A phenylalanine near the end of a helix, with a glutamate right beside it, is the landmark of this site. It belongs to a PIN domain-containing protein from the Patescibacteria group, and the binder is a nanobody (VHH) of 117 residues. The structures and binding effects described here all come from computation, so none is an experimental result.

Target, possibly one domain of the full protein: MKITLDSMLFIYLFEADERYLSQVNTLFERVEKGEDEAIISMITPLEVLSAPKLEGSAHLAAFENFFQKTPHLILVPVNWEVMQEAAKLRRKYQHLRTPDSIQIATALVGGSERFVTGDVGLSQLSPPPLPISQLEKN

Starting nanobody: EVQLVESGGGLVQPGGSLRLSCVGSGRTDNILAMGWYRQAPGQEPEFLARISLAGVIKYADSVKGRFTISRDLAKSTVYLQMDYLKPEDTAVYYCNALLVFSSDPAWGQGTQVTVSS

Computed backbone of the complex, before any changes:
Amino acid sequence: MKITLDSMLFIYLFEADERYLSQVNTLFERVEKGEDEAIISMITPLEVLSAPKLEGSAHLAAFENFFQKTPHLILVPVNWEVMQEAAKLRRKYQHLRTPDSIQIATALVGGSERFVTGDVGLSQLSPPPLPISQLEKN
Amino acid sequence: EVQLVESGGGLVQPGGSLRLSCVGSGRTDNILAMGWYRQAPGQEPEFLARISLAGVIKYADSVKGRFTISRDLAKSTVYLQMDYLKPEDTAVYYCNALLVFSSDPAWGQGTQVTVSS
């Protein structure tokens, strides 16, 4: 299955967040095995790698390697087609913020069958732009 | 495959200090977090501390303020500084690593800590 994961899933993984770690690690295990293909916006590594505490640290290289070396994890640039779709989403869902519109647009353009998020607001978009799965708290 | 080897255990008097080390080897790029548990005879394993790849630290209430976890990511090594040790801290101390792509954590073989007057 082609899926898109928003930035929070990577943050939960790297923080080992007890609320979501089991669910998130299962998703990444499927991607690593090639059972799913993850279509990821380039703004995802931008958001994850922007934490100021990463400046000059070995943590930065570890996070970069995860994005660059995880098999079946496909990084998609914010090209003209993604931009047009994101703009269309923002016209349709006027409370939708730019980073979220790019994430969802990347899913649509990349042909993802599902968007996985930790954000209740995104899981409640009506009508949904594609199937959206929300992470559940433990 | 991740292998973990603990060191630094031993015998110490009450009020004393010890510093445990745990070195990871193998597929250390898969490590999401490293931490410490302990087990006294006849008891269930007790969580003590964990530090994630992102630097998020958690302590059990029982050791907060006396134990300090730290790490050296370049060496895939985690440390546990234990201060003001008490006889009830006597246990086998285990290093543990949470791994990406696996539901099963890695465990070391343990190091004995004995606090005795």
């Amino acid at each position: 299955m082609k899926i898109t994961l928003d930035s929070m899933l990577f943050i939960y993984l790297f923080e080992a967040d007890e609320r979501y770690l089991s669910q998130v690690n299962t998703l990444f295990e499927r991607v690593e095995k090639g059972e799913d293909e993850a279509i990821i916006s380039m703004i995802t590594p931008l958001e994850v790698l922007s934490a100021p505490k990463l400046e000059g640290s070995a943590h930065l290289a570890a996070f970069e390697n995860f994005f660059q070396k995880t098999p079946h994890l496909i990084l998609v640039p914010v090209n003209w087609e993604v931009m047009q779709e994101a703009a269309k989403l923002r016209r349709k869902y006027q409370h939708l913020r730019t980073p979220d519109s790019i994430q969802i647009a990347t899913a649509l353009v990349g042909g993802s069958e599902r968007f996985v998020t930790g954000d209740v607001g995104l899981s409640q978009l009506s009508p949904p732009p594609l199937p959206i799965s929300q992470l559940e708290k433990n | 495959e991740v292998q973990l080897v603990e060191s630094g255990g031993g015998l110490v008097q009450p009020g004393g200090s010890l510093r445990l080390s745990c070195v990871g080897s193998g597929r250390t790029d898969n490590i999401l977090a490293m931490g410490w548990y302990r087990q006294a005879p006849g008891q269930e394993p007790e969580f003590l501390a964990r530090i994630s790849l992102a630097g998020v630290i958690k302590y059990a209430d029982s050791v907060k303020g006396r134990f300090t976890i730290s790490r050296d990511l370049a060496k895939s090594t985690v440390y546990l500084q234990m201060d003001y040790l008490k006889p009830e801290d006597t246990a086998v101390y285990y290093c543990n690593a949470l791994l990406v792509f696996s539901s099963d954590p890695a465990w070391g073989q343990g190091t004995q800590v004995t606090v005795s007057s």

Numbering runs sequentially along each chain and follows no antibody scheme. The landmark pair is the target's F14 and E15, which the nanobody meets with CDR2, while CDR3 lies against the target's N25, F28 and F66. Each step mutates the nanobody and is compared with the reference, meaning the best design so far.

Step 1, K58→Y in CDR2, gives a poorer predicted binder. The lysine lies against the target's E18 and forms a salt bridge with it. Tyrosine gives up both interactions for a hydrogen bond to the backbone of target E15, which apparently does not make up for the missing charge pair.

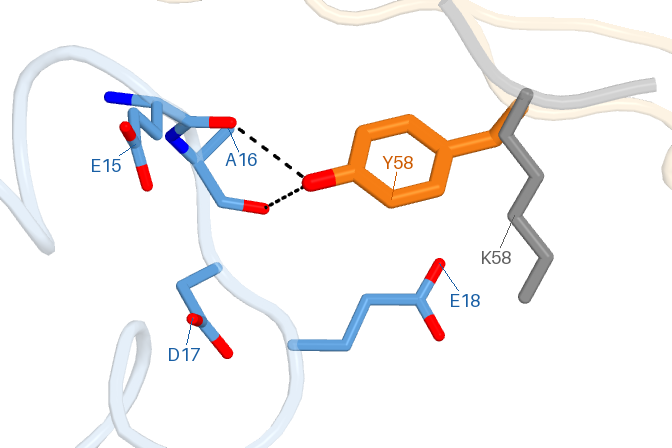
K58→Y near target E15 and E18, with the old side chain in gray, the new one in orange and target residues in blue. These views use one predicted model apiece and draw its polar contacts as dashes; a bond that most other predictions lack is treated as absent in the text.

In step 2, S102→L in CDR3 brings a large predicted loss. The serine hydrogen-bonds to target N25 through its backbone, whereas the leucine variant has no reliably modelled binding position. Leucine has the same backbone groups, so its greater bulk or missing hydroxyl is the likely problem.

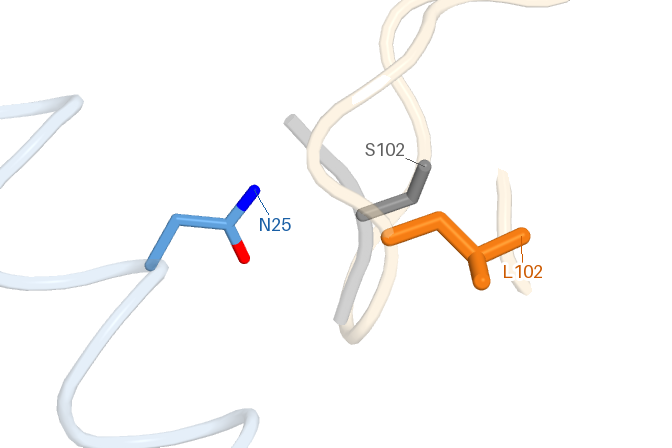
S102→L beside target N25.

Step 3 is L32→E in CDR1, and predicted binding is much weaker. The leucine rests on target L13. Glutamate instead touches target L21 and hydrogen-bonds to N25, while the nanobody's F101 and S102 lose their backbone bonds to that asparagine. The new side chain seems to compete with CDR3 for N25, besides abandoning a hydrophobic contact.

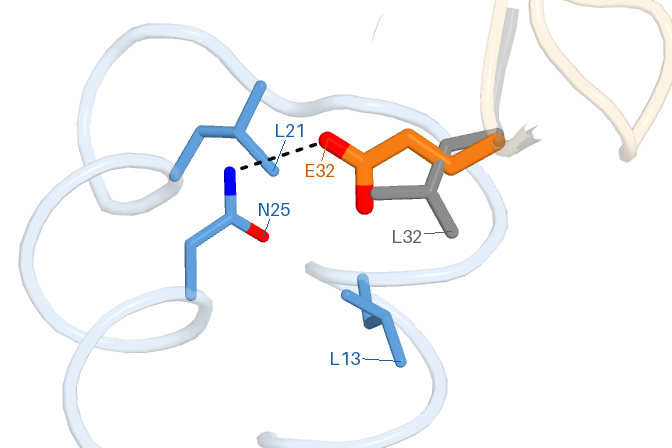
L32→E with target L13, L21 and N25.

With S52→R in CDR2, step 4 is expected to be a far weaker binder. The serine sits against target E15 and hydrogen-bonds to the backbone of F14 and E15. With arginine, no dependable arrangement of the complex emerges. A positive charge might look attractive beside a glutamate, but this close to the target's main chain there is probably no room for it.

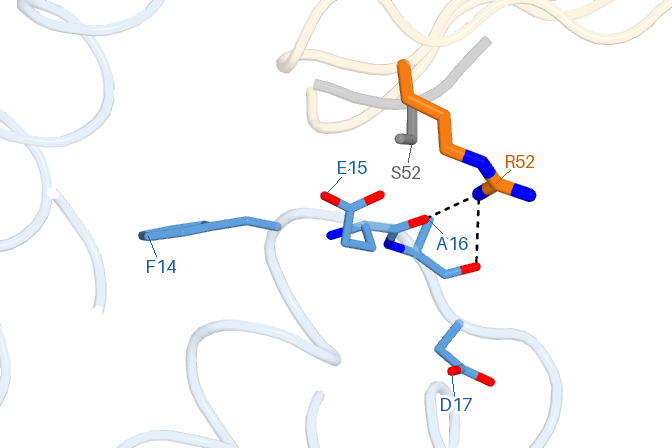
S52→R next to target F14 and E15.

Step 5, S102→T, is a predicted gain and becomes the reference. The backbone hydrogen bond to target N25 is present before and after, so the residue's own contacts do not explain the improvement. Threonine keeps the hydroxyl and small size that leucine lacks, and its branched side chain may help steady the loop.

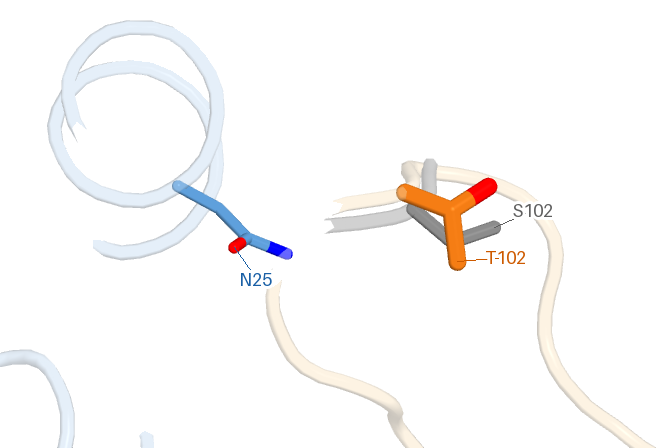
S102→T beside target N25.

For step 6, A54→T in CDR2, the predicted effect is strongly negative. The alanine nestles against target F14 and E15 and makes a main-chain hydrogen bond with F14. Threonine touches target F14, K53 and F63 but loses that bond. The nanobody's S52 and L53 also lose their bonds to F14, and L53 no longer leans on it. Even this modest extra bulk appears to lever the loop out of position.

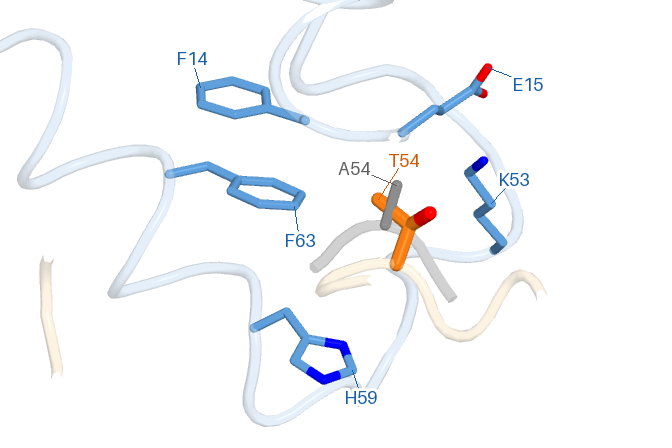
A54→T among target F14, E15, K53 and F63.

Step 7 repeats L32→E, now with T102 present, and again gives a much poorer predicted binder. The leucine's contact with target L13 gives way to a complex that cannot be modelled with confidence. Both backgrounds thus suggest that a carboxylate is ill suited to this hydrophobic spot.

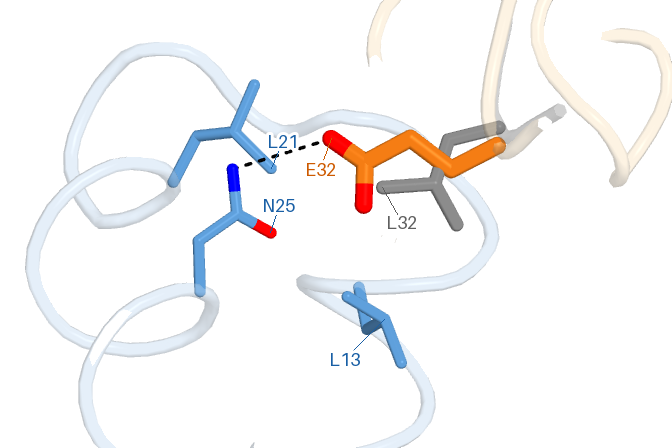
L32→E on the T102 background, with target L13, L21 and N25.

L53→T, in CDR2, makes step 8 a large predicted loss. In the reference, the leucine fits against target F14, A62 and F63, while its backbone hydrogen-bonds to F14 and H59. Threonine keeps only the F63 contact and the H59 bond, and the nanobody's S52 loses its bond to F14 too. A shorter, more polar side chain probably cannot fill this hydrophobic patch well enough to anchor the loop.

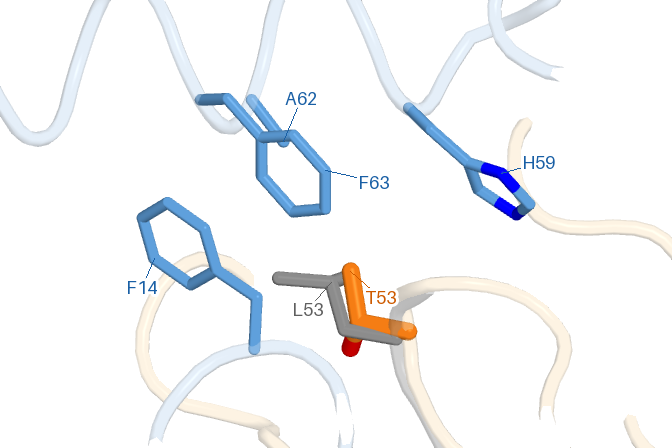
L53→T facing target F14, H59, A62 and F63.

At step 9, V56→L in CDR2, predicted binding is weaker. Both side chains lie against target E15, so the contacts offer no clear explanation. The more compact valine may simply fit better.

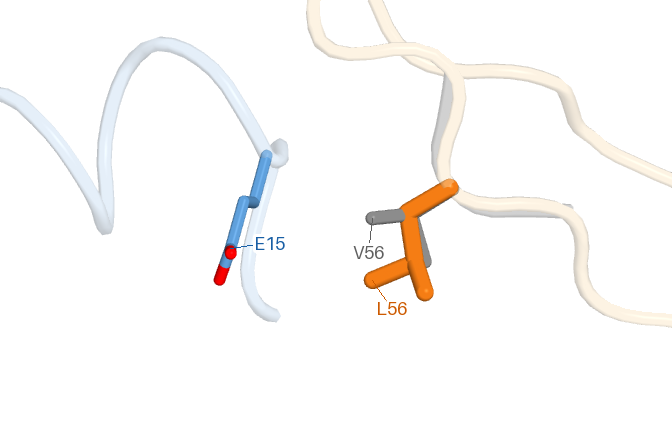
V56→L against target E15.

Step 10, L99→R in CDR3, is expected to be a much weaker binder. Either residue hydrogen-bonds to target N25 through its backbone, but with arginine the nanobody's L53 loses contact with target F14. The effect looks indirect, perhaps because leucine supports the nanobody's loops in a way that a long, charged side chain cannot.

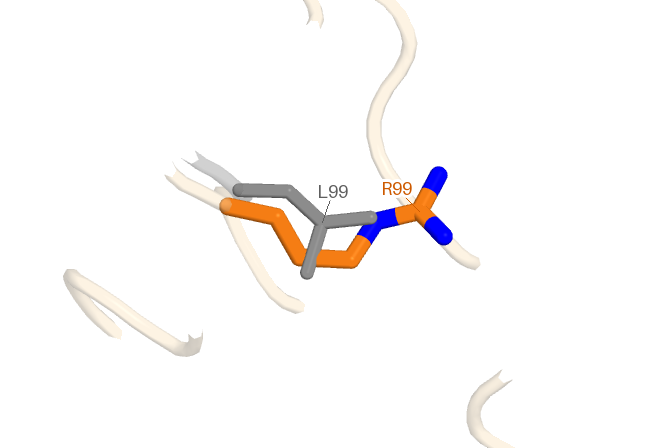
L99→R, with no target residue close enough to be drawn.

Step 11 is L53→Q, and the predicted effect is heavily negative. Like threonine, glutamine retains target F63 and the backbone bond to H59, but loses A62 and its hold on F14. The bond from the nanobody's S52 to F14 goes as well. Since a short and a longer polar residue behave alike, the position seems to need leucine's hydrophobic bulk.

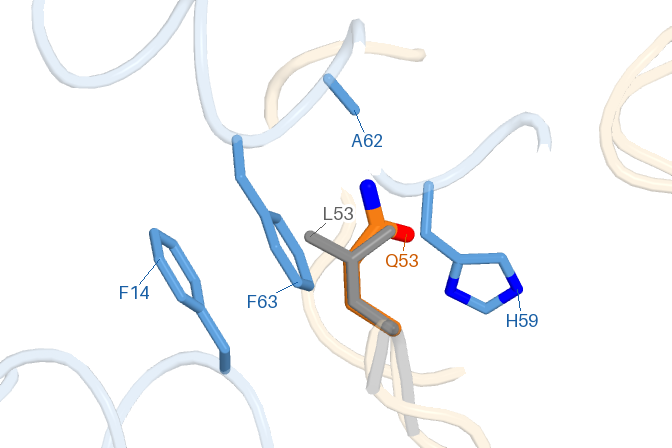
L53→Q facing target F14, H59, A62 and F63.

In step 12, S52→Y yields a far poorer predicted binder. In place of the serine's close hydrogen bonding to target F14 and E15, there is no trustworthy binding position at all. Tyrosine has a hydroxyl too, but at the far end of a ring. Taken with arginine, this points to a tight size limit.

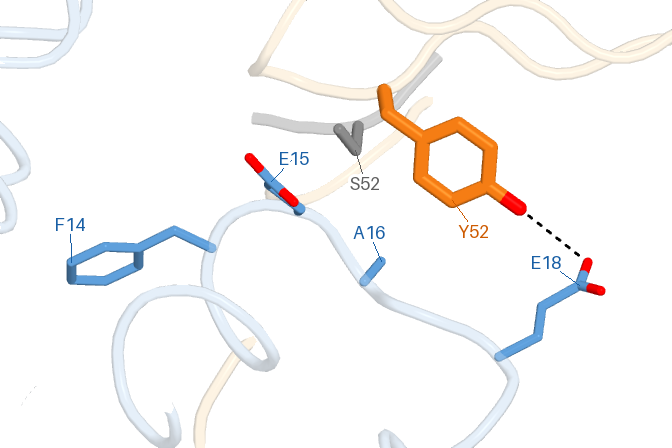
S52→Y near target F14, E15, A16 and E18.

Predicted binding after step 13, V100→N in CDR3, is much weaker. Valine touches both L13 and F66 of the target, while asparagine keeps only F66. In the framework, the nanobody's L73 also loses contact with target A58. The two side chains are similar in size, so the likely cost is putting a polar amide between hydrophobic residues.

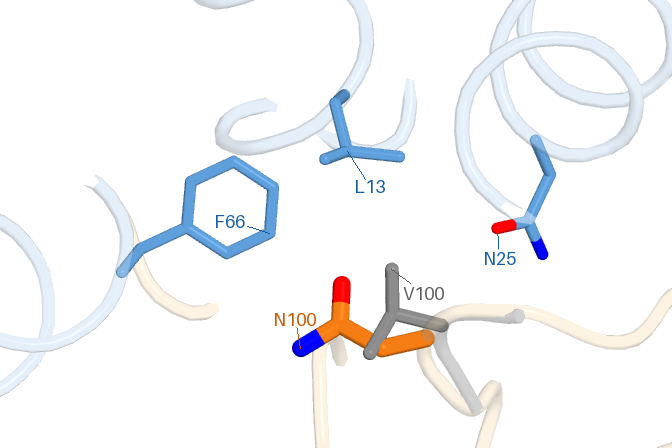
V100→N with target L13, N25 and F66.

Step 14, D104→P in CDR3, comes out as a large predicted loss. The aspartate has no persistent contact with the target, yet the proline variant cannot be placed on it with any certainty. Proline restricts the backbone and removes an amide hydrogen, and the nanobody already has P105 next door, so the mutation may distort the loop that engages target N25.

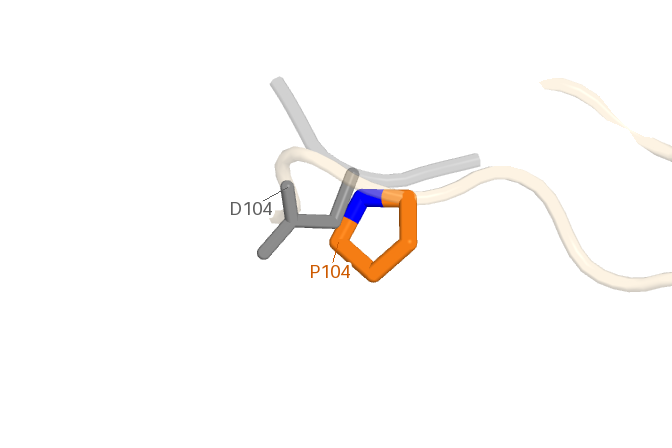
D104→P, with no target residue near enough to show.

With G55→R in CDR2, step 15 leaves predicted binding about the same. The glycine only grazes target K53 and H59. Arginine hydrogen-bonds to the backbone of target K53, and both bonds to and lies along H59. However, the nanobody's R71 loses its own hydrogen bond to H59, so the gains and the loss may cancel. The reference keeps its glycine.

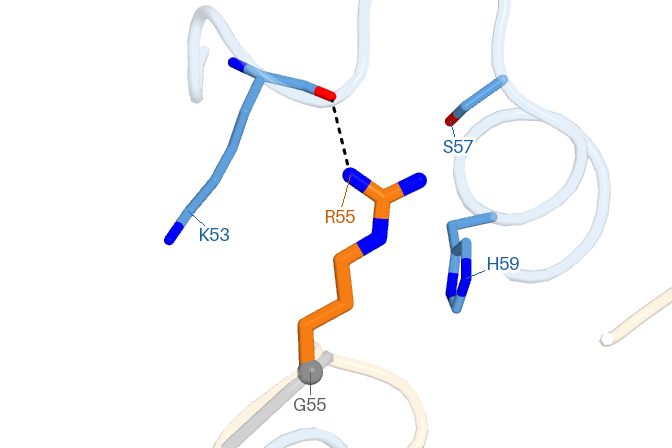
G55→R near target K53, S57 and H59.

The predicted effect of step 16, R50→N in CDR2, is negative. Arginine forms a salt bridge with target E18, and the shorter, neutral asparagine makes no lasting contact with the target. As at position 58, removing a positive partner of E18 appears to carry a cost.

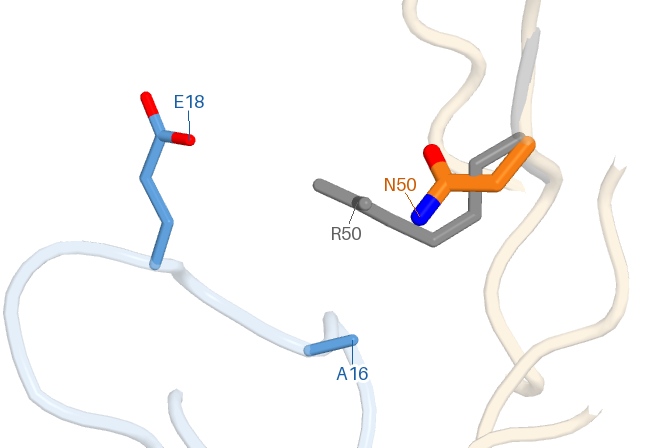
R50→N near target A16 and E18.

Step 17, N30→R in CDR1, is a better predicted binder and becomes the reference. The asparagine has no regular partner on the target, while arginine reaches target E32 and forms a salt bridge. Elsewhere, the nanobody's L53 loses contact with target A62, L73 with target A58, and R71 its hydrogen bond to H59, though R71 now pairs with target E55. The added charge pairing plausibly outweighs those losses.

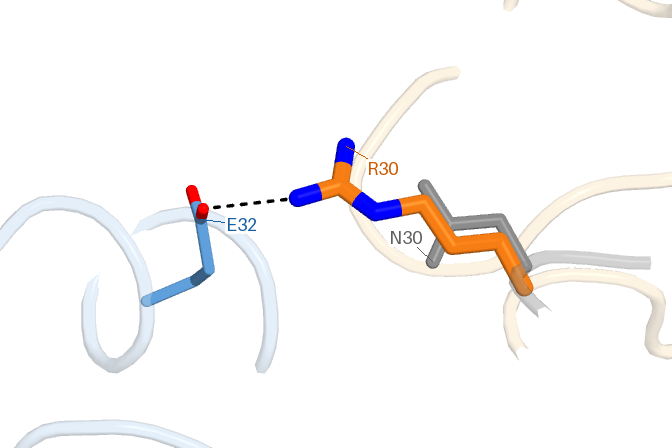
N30→R with target E32.

For step 18, L32→F, predicted binding is far weaker. Phenylalanine keeps the leucine's contact with target L13 and adds A16 and L21. But the nanobody's L53 loses both its main-chain bond and its packing with target F14, and R71 loses its salt bridge to target E55. The larger ring seems to win local contacts by shifting the rest of the interface.

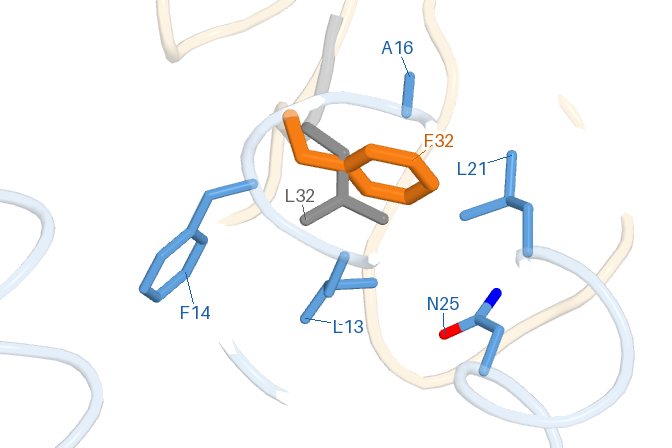
L32→F among target L13, F14, A16 and L21.

The best design overall is the one from step 17, carrying N30→R + S102→T. It is expected to be a much stronger binder than the start, and its interface is modelled with confidence.

Final nanobody: EVQLVESGGGLVQPGGSLRLSCVGSGRTDRILAMGWYRQAPGQEPEFLARISLAGVIKYADSVKGRFTISRDLAKSTVYLQMDYLKPEDTAVYYCNALLVFTSDPAWGQGTQVTVSS

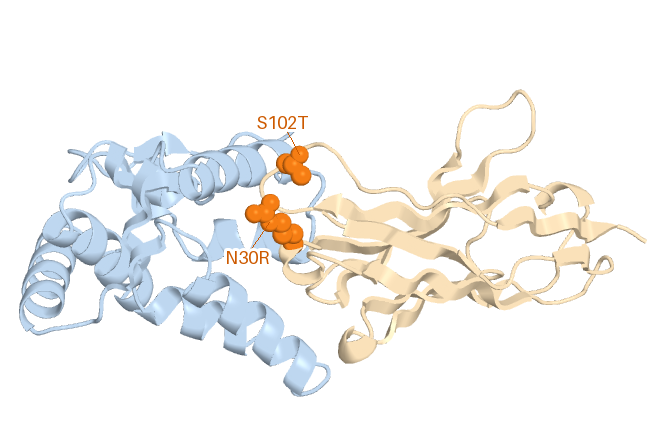
The whole final complex, with the target in pale blue, the nanobody in pale orange and the side chains changed by N30→R + S102→T as orange spheres.

For this target, the predictions favor a CDR2 that stays tight against the backbone of F14 and E15. That means small residues at nanobody positions 52 and 54 (serine and alanine), a hydrophobic leucine at 53 against target F14 and F63, and a compact valine at 56. Around target L13 and F66, they favor nonpolar side chains of moderate size, leucine at 32 and valine at 100. The nanobody's F101 covers target F28, F66 and T70, though no mutation tests it.

CDR3 holds target N25 through the backbone of positions 99, 101 and 102, with leucine preferred at 99 and threonine at 102. The target's glutamates call for positive partners: the nanobody's R50 and K58 for E18, and R30 for target E32. The modelled outcomes argue against extra bulk at 32, 52 or 54, polar replacements at 32, 53 or 100, arginine at 99, leucine at 102 and proline at 104. Above all, they give little reward for new contacts that loosen the existing hold on target F14 or N25.